# Designing a nanobody against a bacterial Sm domain-containing protein

Target sequence: MLKKQTLFDDFLRGLLEENADVSIFLINGVRLQGWLDAFDDQVIILKGDLMQLVFRHAVSTVVPNKNVAIPELSKGARV

Starting nanobody, numbered sequentially like the target: EVQLQASGGGFVQPGGSLRLSCAASGATLSTYAAGWFRQAPGKEREFVSAILGGGSTTHYYADSVKGRFTISRDNSKNTVYLQMNSLRAEDTATYYCAWMSDTGLVLAPIYWGQGTQVTVSS

This is the structural model for those sequences.
Amino acid sequence: MLKKQTLFDDFLRGLLEENADVSIFLINGVRLQGWLDAFDDQVIILKGDLMQLVFRHAVSTVVPNKNVAIPELSKGARV
Amino acid sequence: EVQLQASGGGFVQPGGSLRLSCAASGATLSTYAAGWFRQAPGKEREFVSAILGGGSTTHYYADSVKGRFTISRDNSKNTVYLQMNSLRAEDTATYYCAWMSDTGLVLAPIYWGQGTQVTVSS
């Protein structure tokens, strides 16, 4: 099995290292809010008022709530 | 009323083993996911392992414990277990069990035990 580092993994790692507040939007439209505690290739641990294990396949979008020191994604990411 | 009783902690030498148990009473939780979390003094509670319910054998482990810890459950006893092998000093923590709702997208702890202490020291 090939293990592949992705830009998304780099993005998540940056959020984890900064203890950034994030919103995680699920594929069913639900928004979760908190900060990342850990992640691997199958789950993301989101901490807030509650601790939640979010399945990676269930994530639509991860949005930081404030500016964080994360390398910008390559071109095409923004207007 | 759901109550969780965690047990099996103790003092152990590095390289040793312990088996934690967490029995739920007050409801049948066979369709709930179950898991273990730990908290060392001065640190935030962190995820250790989870196992899905509904007869699933699907499980997850934090990277720090993969290959050393094994989660299992016995639905007839409404109990989840954590077999901890090759213990290290950094595994020292209070271990908490939780039963979690499972939406198919998220596992969310809703019942927590009071915890059992694991101390790994020579």

All structures and binding outcomes described here are computational predictions rather than measurements.

## CDR3 along the target's strands

What happens when the binder's CDR3 takes A108→I and P109→D? The pair is predicted to be very damaging. Originally, A108 grazes target M51 and Q52, and P109 grazes M51. The mutant has no reliable modelled pose, so neither substitution can be singled out, and the starting design stays.

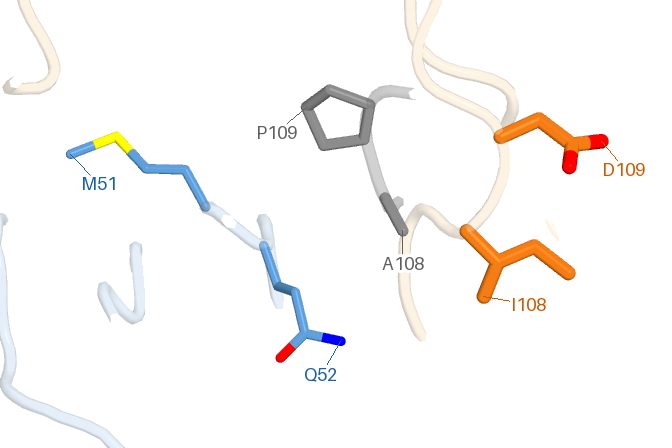
Binder A108→I and P109→D near target M51 and Q52, with old side chains gray, new ones orange and target residues blue. These views use one predicted model apiece and draw its polar contacts as dashes; the text counts only contacts that most of the models share.

How does the binder fare with L105→M and A108→T? This mutant is computed to be favorable and becomes the best design so far. Like leucine, M105 rests against target L26, I27, N28 and A58 and makes a backbone hydrogen bond with F55. T108 packs against target Q52, which alanine only brushed. Elsewhere, binder R45 loses its backbone bond to target K47, and binder Y60 leaves target V43. Closer packing at 108 may help, but the substitutions share the credit.

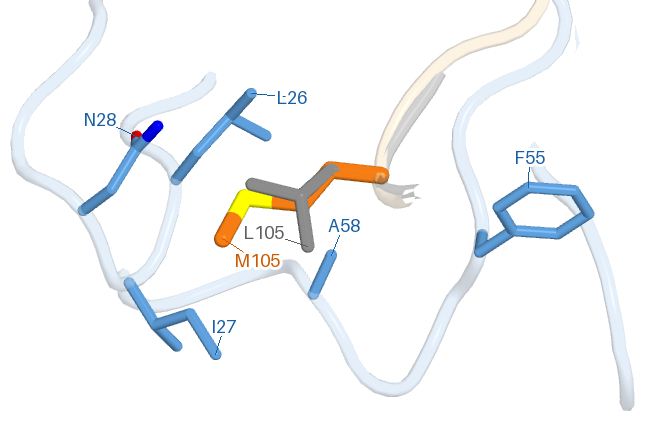
Binder L105→M beside target L26, I27, N28, F55 and A58.

What about L52→F in CDR2 together with P109→S? The combination is predicted to be harmful and is dropped. Binder F52 packs against target F55, which leucine hardly reached, and S109 adds packing and hydrogen bonds to target M51. In the framework, F47 and Y60 gain contacts while F37 loses target L53. The added contacts do not explain the decline.

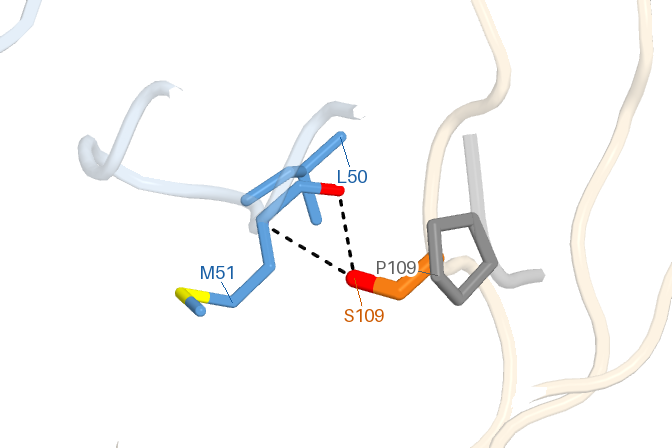
Binder P109→S next to target L50 and M51.

What does T108→F do on its own? It is computed to be strongly unfavorable, so threonine stays. T108 sits against target Q52, whereas the phenylalanine mutant cannot be placed with confidence. A large ring probably fits poorly beside this strand.

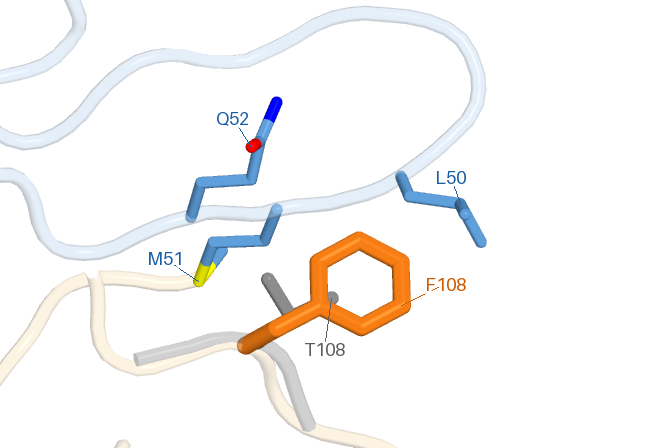
Binder T108→F near target L50, M51 and Q52.

## Around target F55 and the neighboring strand

How do two tyrosines, L52→Y and M105→Y, affect the binder? They are predicted to be damaging and are not kept. Y52 makes fuller contact with target F55 than leucine does. Y105 retains the backbone bond to F55 and contacts with target I27, N28 and A58, but loses L26. A rigid ring may follow this surface less well than methionine, though either substitution could be responsible.

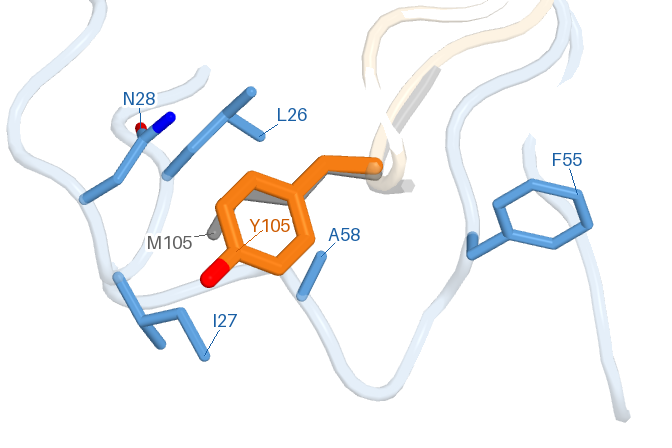
Binder M105→Y with target L26, I27, N28, F55 and A58.

What follows from G104→D, V106→G and T108→P in CDR3? The trio is predicted to be severely harmful and is discarded. Beforehand, binder G104 skims target F55 and H57, V106 lies against L26, Q52 and V54, and T108 meets Q52. Afterward there is no dependable pose. Removing valine's hydrophobic side chain and constraining the backbone with proline are both plausible causes.

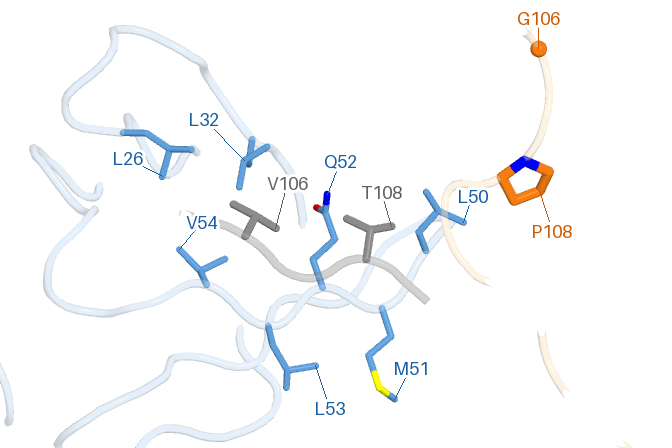
Binder V106→G and T108→P, overlaid on the earlier pose, near target L26, Q52 and V54.

And if the binder carries D102→Y, L107→R and P109→A? This mutant is computed to be highly unfavorable and is set aside. D102 and P109 only graze target F55 and M51, respectively, but L107 packs against L53 and F55 and forms a backbone hydrogen bond with L53. No convincing pose emerges for the mutant. A charge on that hydrophobic patch could be costly, although it is not tested alone.

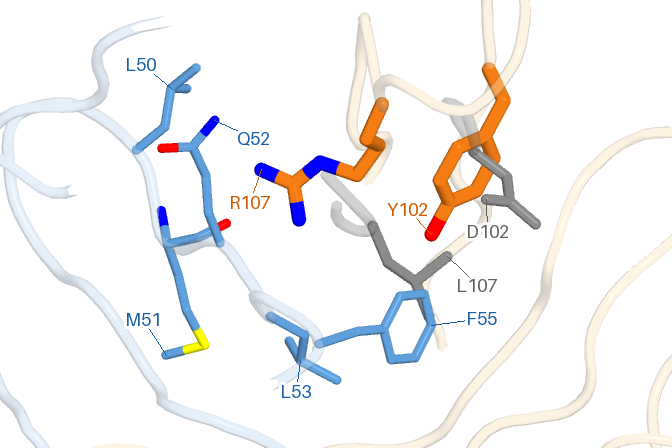
Binder L107→R and D102→Y, overlaid on the earlier pose, near target M51, L53 and F55.

What is the effect of G104→L alone? It is predicted to be harmful, and glycine remains. Both residues make only glancing contact with target F55 and H57, so the contacts offer no explanation. The binder's loop may need a backbone shape that glycine adopts more easily.

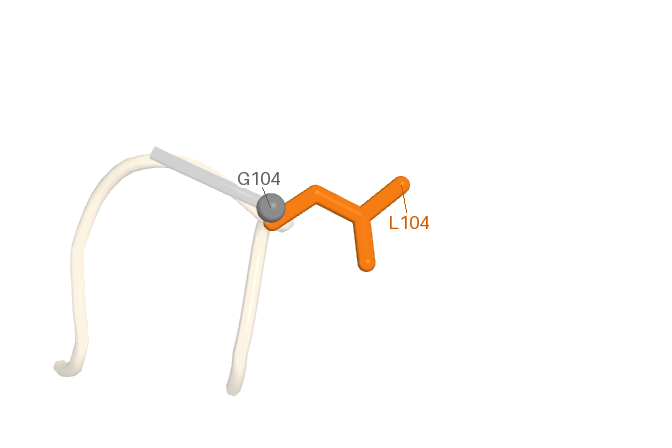
Binder G104→L, with no target residue near enough to be drawn.

How does P109→H fare? It is predicted to be very damaging and is rejected. Binder P109 scarcely touches target M51, yet with histidine the pose becomes uncertain. Proline may therefore matter more for shaping CDR3 than for touching the target.

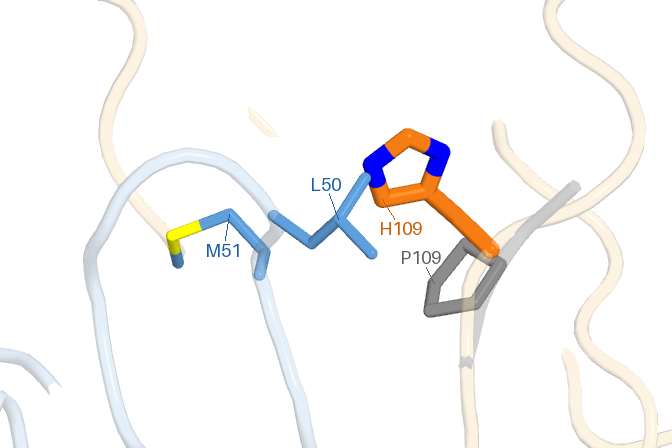
Binder P109→H beside target L50 and M51.

What comes of pairing M105→Q with V106→I? The pair is computed to be unfavorable, leaving the best design so far unchanged. Binder Q105 keeps the backbone bond to target F55 and gains a hydrogen bond to N28, but loses I27. I106 trades target V54 for L32 while retaining L26 and Q52. The new polar bond may not repay the lost hydrophobic packing.

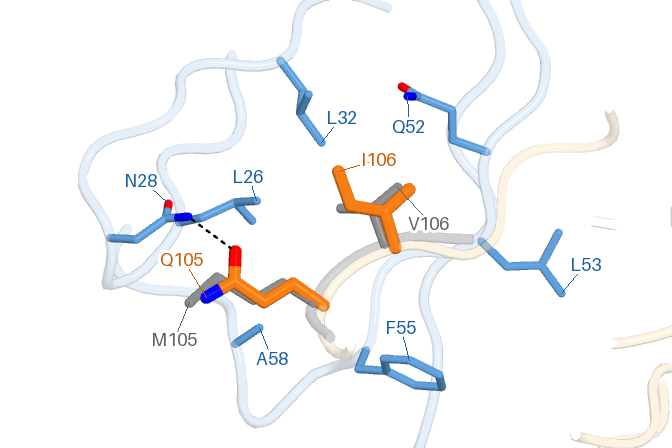
Binder M105→Q and V106→I among target L26, N28, L32, Q52 and F55.

## CDR2 and the flanks of CDR3

What happens with binder substitutions L52→W, G55→D and D102→N? Together they are predicted to be advantageous, and all three enter the best design so far. W52 packs against target F55, where leucine made little contact. Binder position 55 has no steady target contact before or after, and N102 gives up aspartate's faint touch on F55. Binder Y60 moves from target F55 to V43.

Tryptophan's broad ring is a plausible contributor. However, F52 and Y52 also reach target F55 in mutants that fare worse, and no substitution at 52 is tested alone.

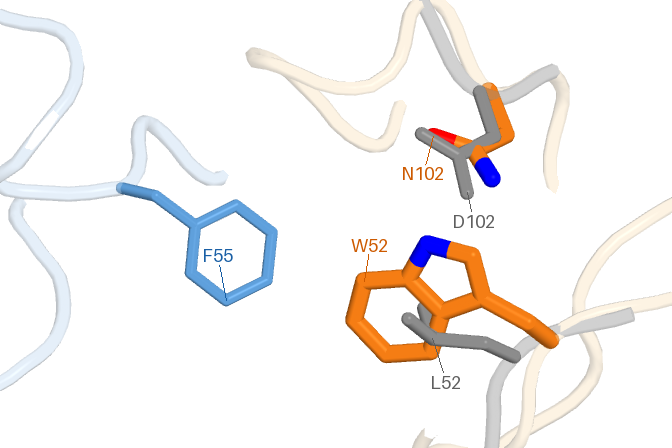
Binder L52→W and D102→N near target F55.

How does the updated binder respond to P109→F? The substitution is computed to be strongly unfavorable and is dropped. Where proline grazes target M51, phenylalanine packs against M51 and Q52 and forms a backbone hydrogen bond with M51. These gains do not account for the result, which again suggests a role for proline in loop shape.

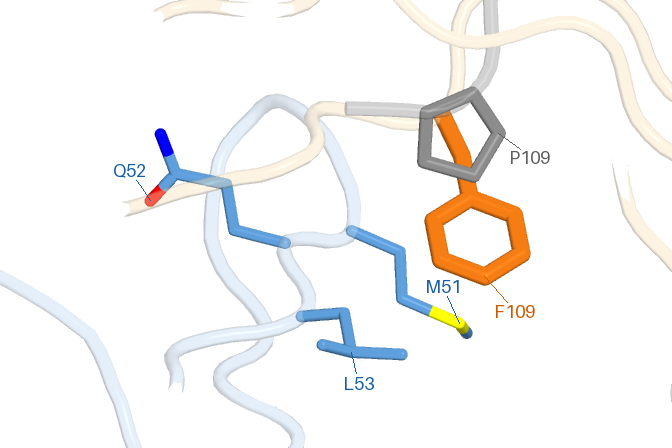
Binder P109→F with target M51, Q52 and L53.

What about P109→V? Valine is predicted to be harmful, though less so than phenylalanine, and proline stays. V109 also gains packing and a backbone bond with target M51, while binder D63 comes near the like-charged target D40. That repulsion may add to the cost of losing proline's constrained backbone.

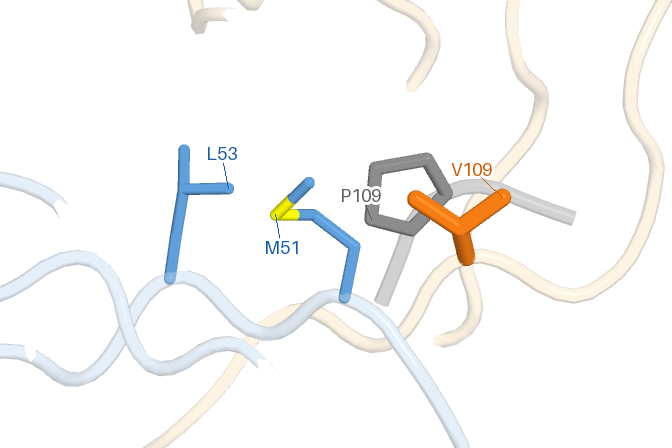
Binder P109→V near target M51 and L53.

What does T58→S in the binder's CDR2 do? It is predicted to be helpful and joins the best design so far. Neither threonine nor serine contacts the target steadily, so any benefit from removing the methyl group is presumably indirect.

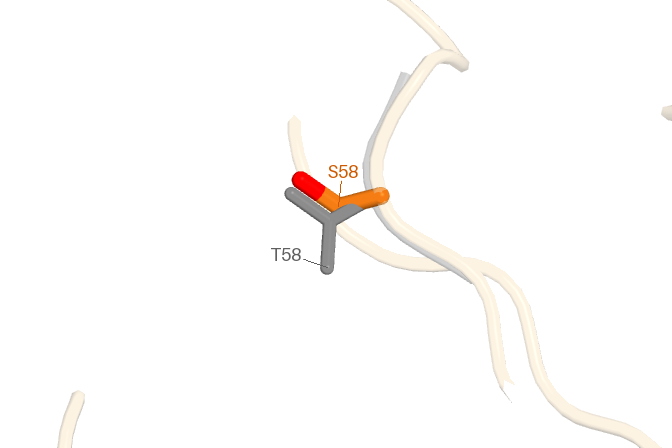
Binder T58→S, with the old binder overlaid on the new pose and no target residue close enough to draw.

## CDR3 at the target's L26–N28 patch

How do M105→H and P109→Y perform together? They are predicted to be severely damaging and are not retained. In the best design so far, M105 covers target L26, I27, N28 and A58, and P109 now rests against M51. The mutant yields no trustworthy pose. Replacing proline could be enough to explain this, so histidine's share is unknown.

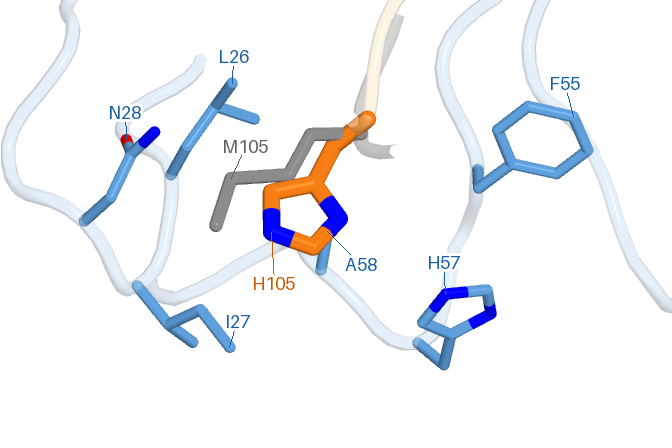
Binder M105→H beside target L26, I27, N28, F55, H57 and A58.

What results from N102→D, M105→L and V106→I? This mutant is computed to be highly unfavorable and is discarded. Binder D102 lacks asparagine's occasional touch on target F55. L105 keeps its backbone bond but loses target I27, while I106 keeps L32 and V54 but loses Q52. Binder E44 also stops packing against target K47. Thinner packing may contribute, though these modest changes do not clearly explain so large a decline.

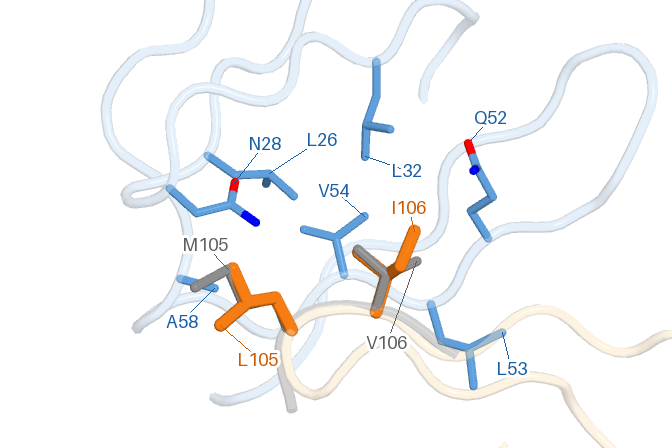
Binder M105→L and V106→I near target L26, N28, L32, Q52, V54 and A58.

What happens when M105→S accompanies V106→I? The pair is predicted to be harmful and is dropped. Binder S105 retains the backbone bond to target F55 but none of methionine's packing, probably because serine is too short. I106 exchanges target V54 for L26. The pose shifts: binder F37 and Y60 gain contacts, binder F47 moves from target I45 to V43, and binder E44 loses its salt bridge to target K47.

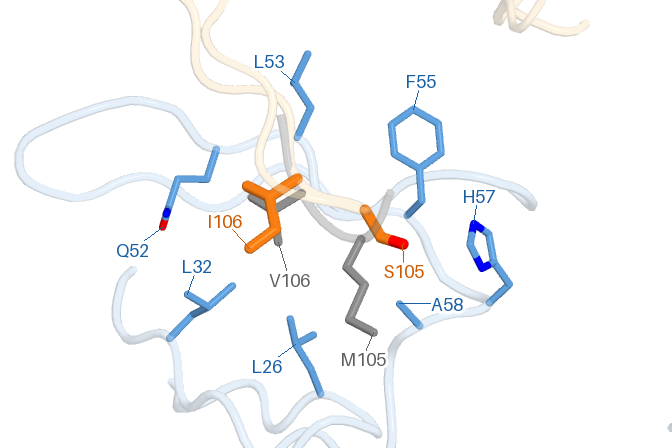
Binder M105→S and V106→I near target L26, L32, Q52, F55 and A58.

## What this target wants from a binder

The best design overall carries L52→W, G55→D, T58→S, D102→N, L105→M and A108→T. It is computed to be far more favorable than the start, with a confidently modelled interface.

Final sequence: EVQLQASGGGFVQPGGSLRLSCAASGATLSTYAAGWFRQAPGKEREFVSAIWGGDSTSHYYADSVKGRFTISRDNSKNTVYLQMNSLRAEDTATYYCAWMSNTGMVLTPIYWGQGTQVTVSS

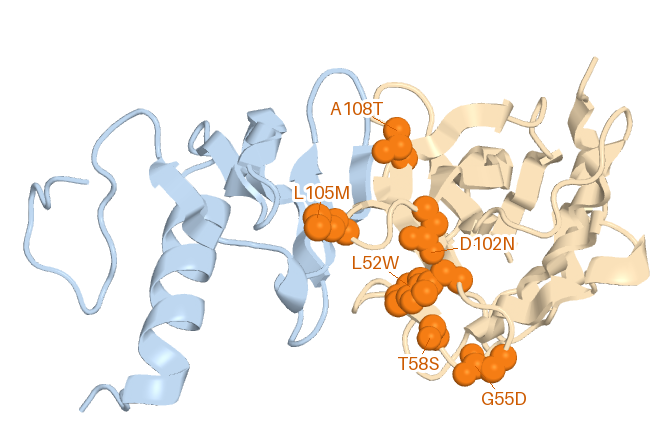
The final complex, with the target pale blue, the binder pale orange and side chains that differ from the start as orange spheres.

The predictions favor a CDR3 that lies along the target's strand, with backbone hydrogen bonds from binder 105 to target F55 and from binder 107 to target L53. They favor flexible, hydrophobic methionine at 105 over target L26, I27, N28 and A58. Valine at 106 meets target L32, Q52 and V54, and leucine at 107 covers L53 and F55. Small, polar threonine at 108 packs against and hydrogen-bonds to target Q52. Glycine at 104 and proline at 109 are preferred, probably for loop shape.

Outside CDR3, the favored design places W52 against target F55. Its framework aromatics F37, F47 and Y60 together cover target V43, I45, M51 and L53, while binder E44 and R45 hold target K47 through a salt bridge and a backbone bond. These framework residues are never varied, so their support comes from modelled contacts alone.

The predictions argue against replacing binder P109, putting leucine at 104 or adding a bulky ring at 108. With less certainty, because they appear only in combinations, they also disfavor polar or aromatic residues at 105, glycine or isoleucine at 106 and arginine at 107. Extra contacts alone are not enough to improve predicted binding to this target.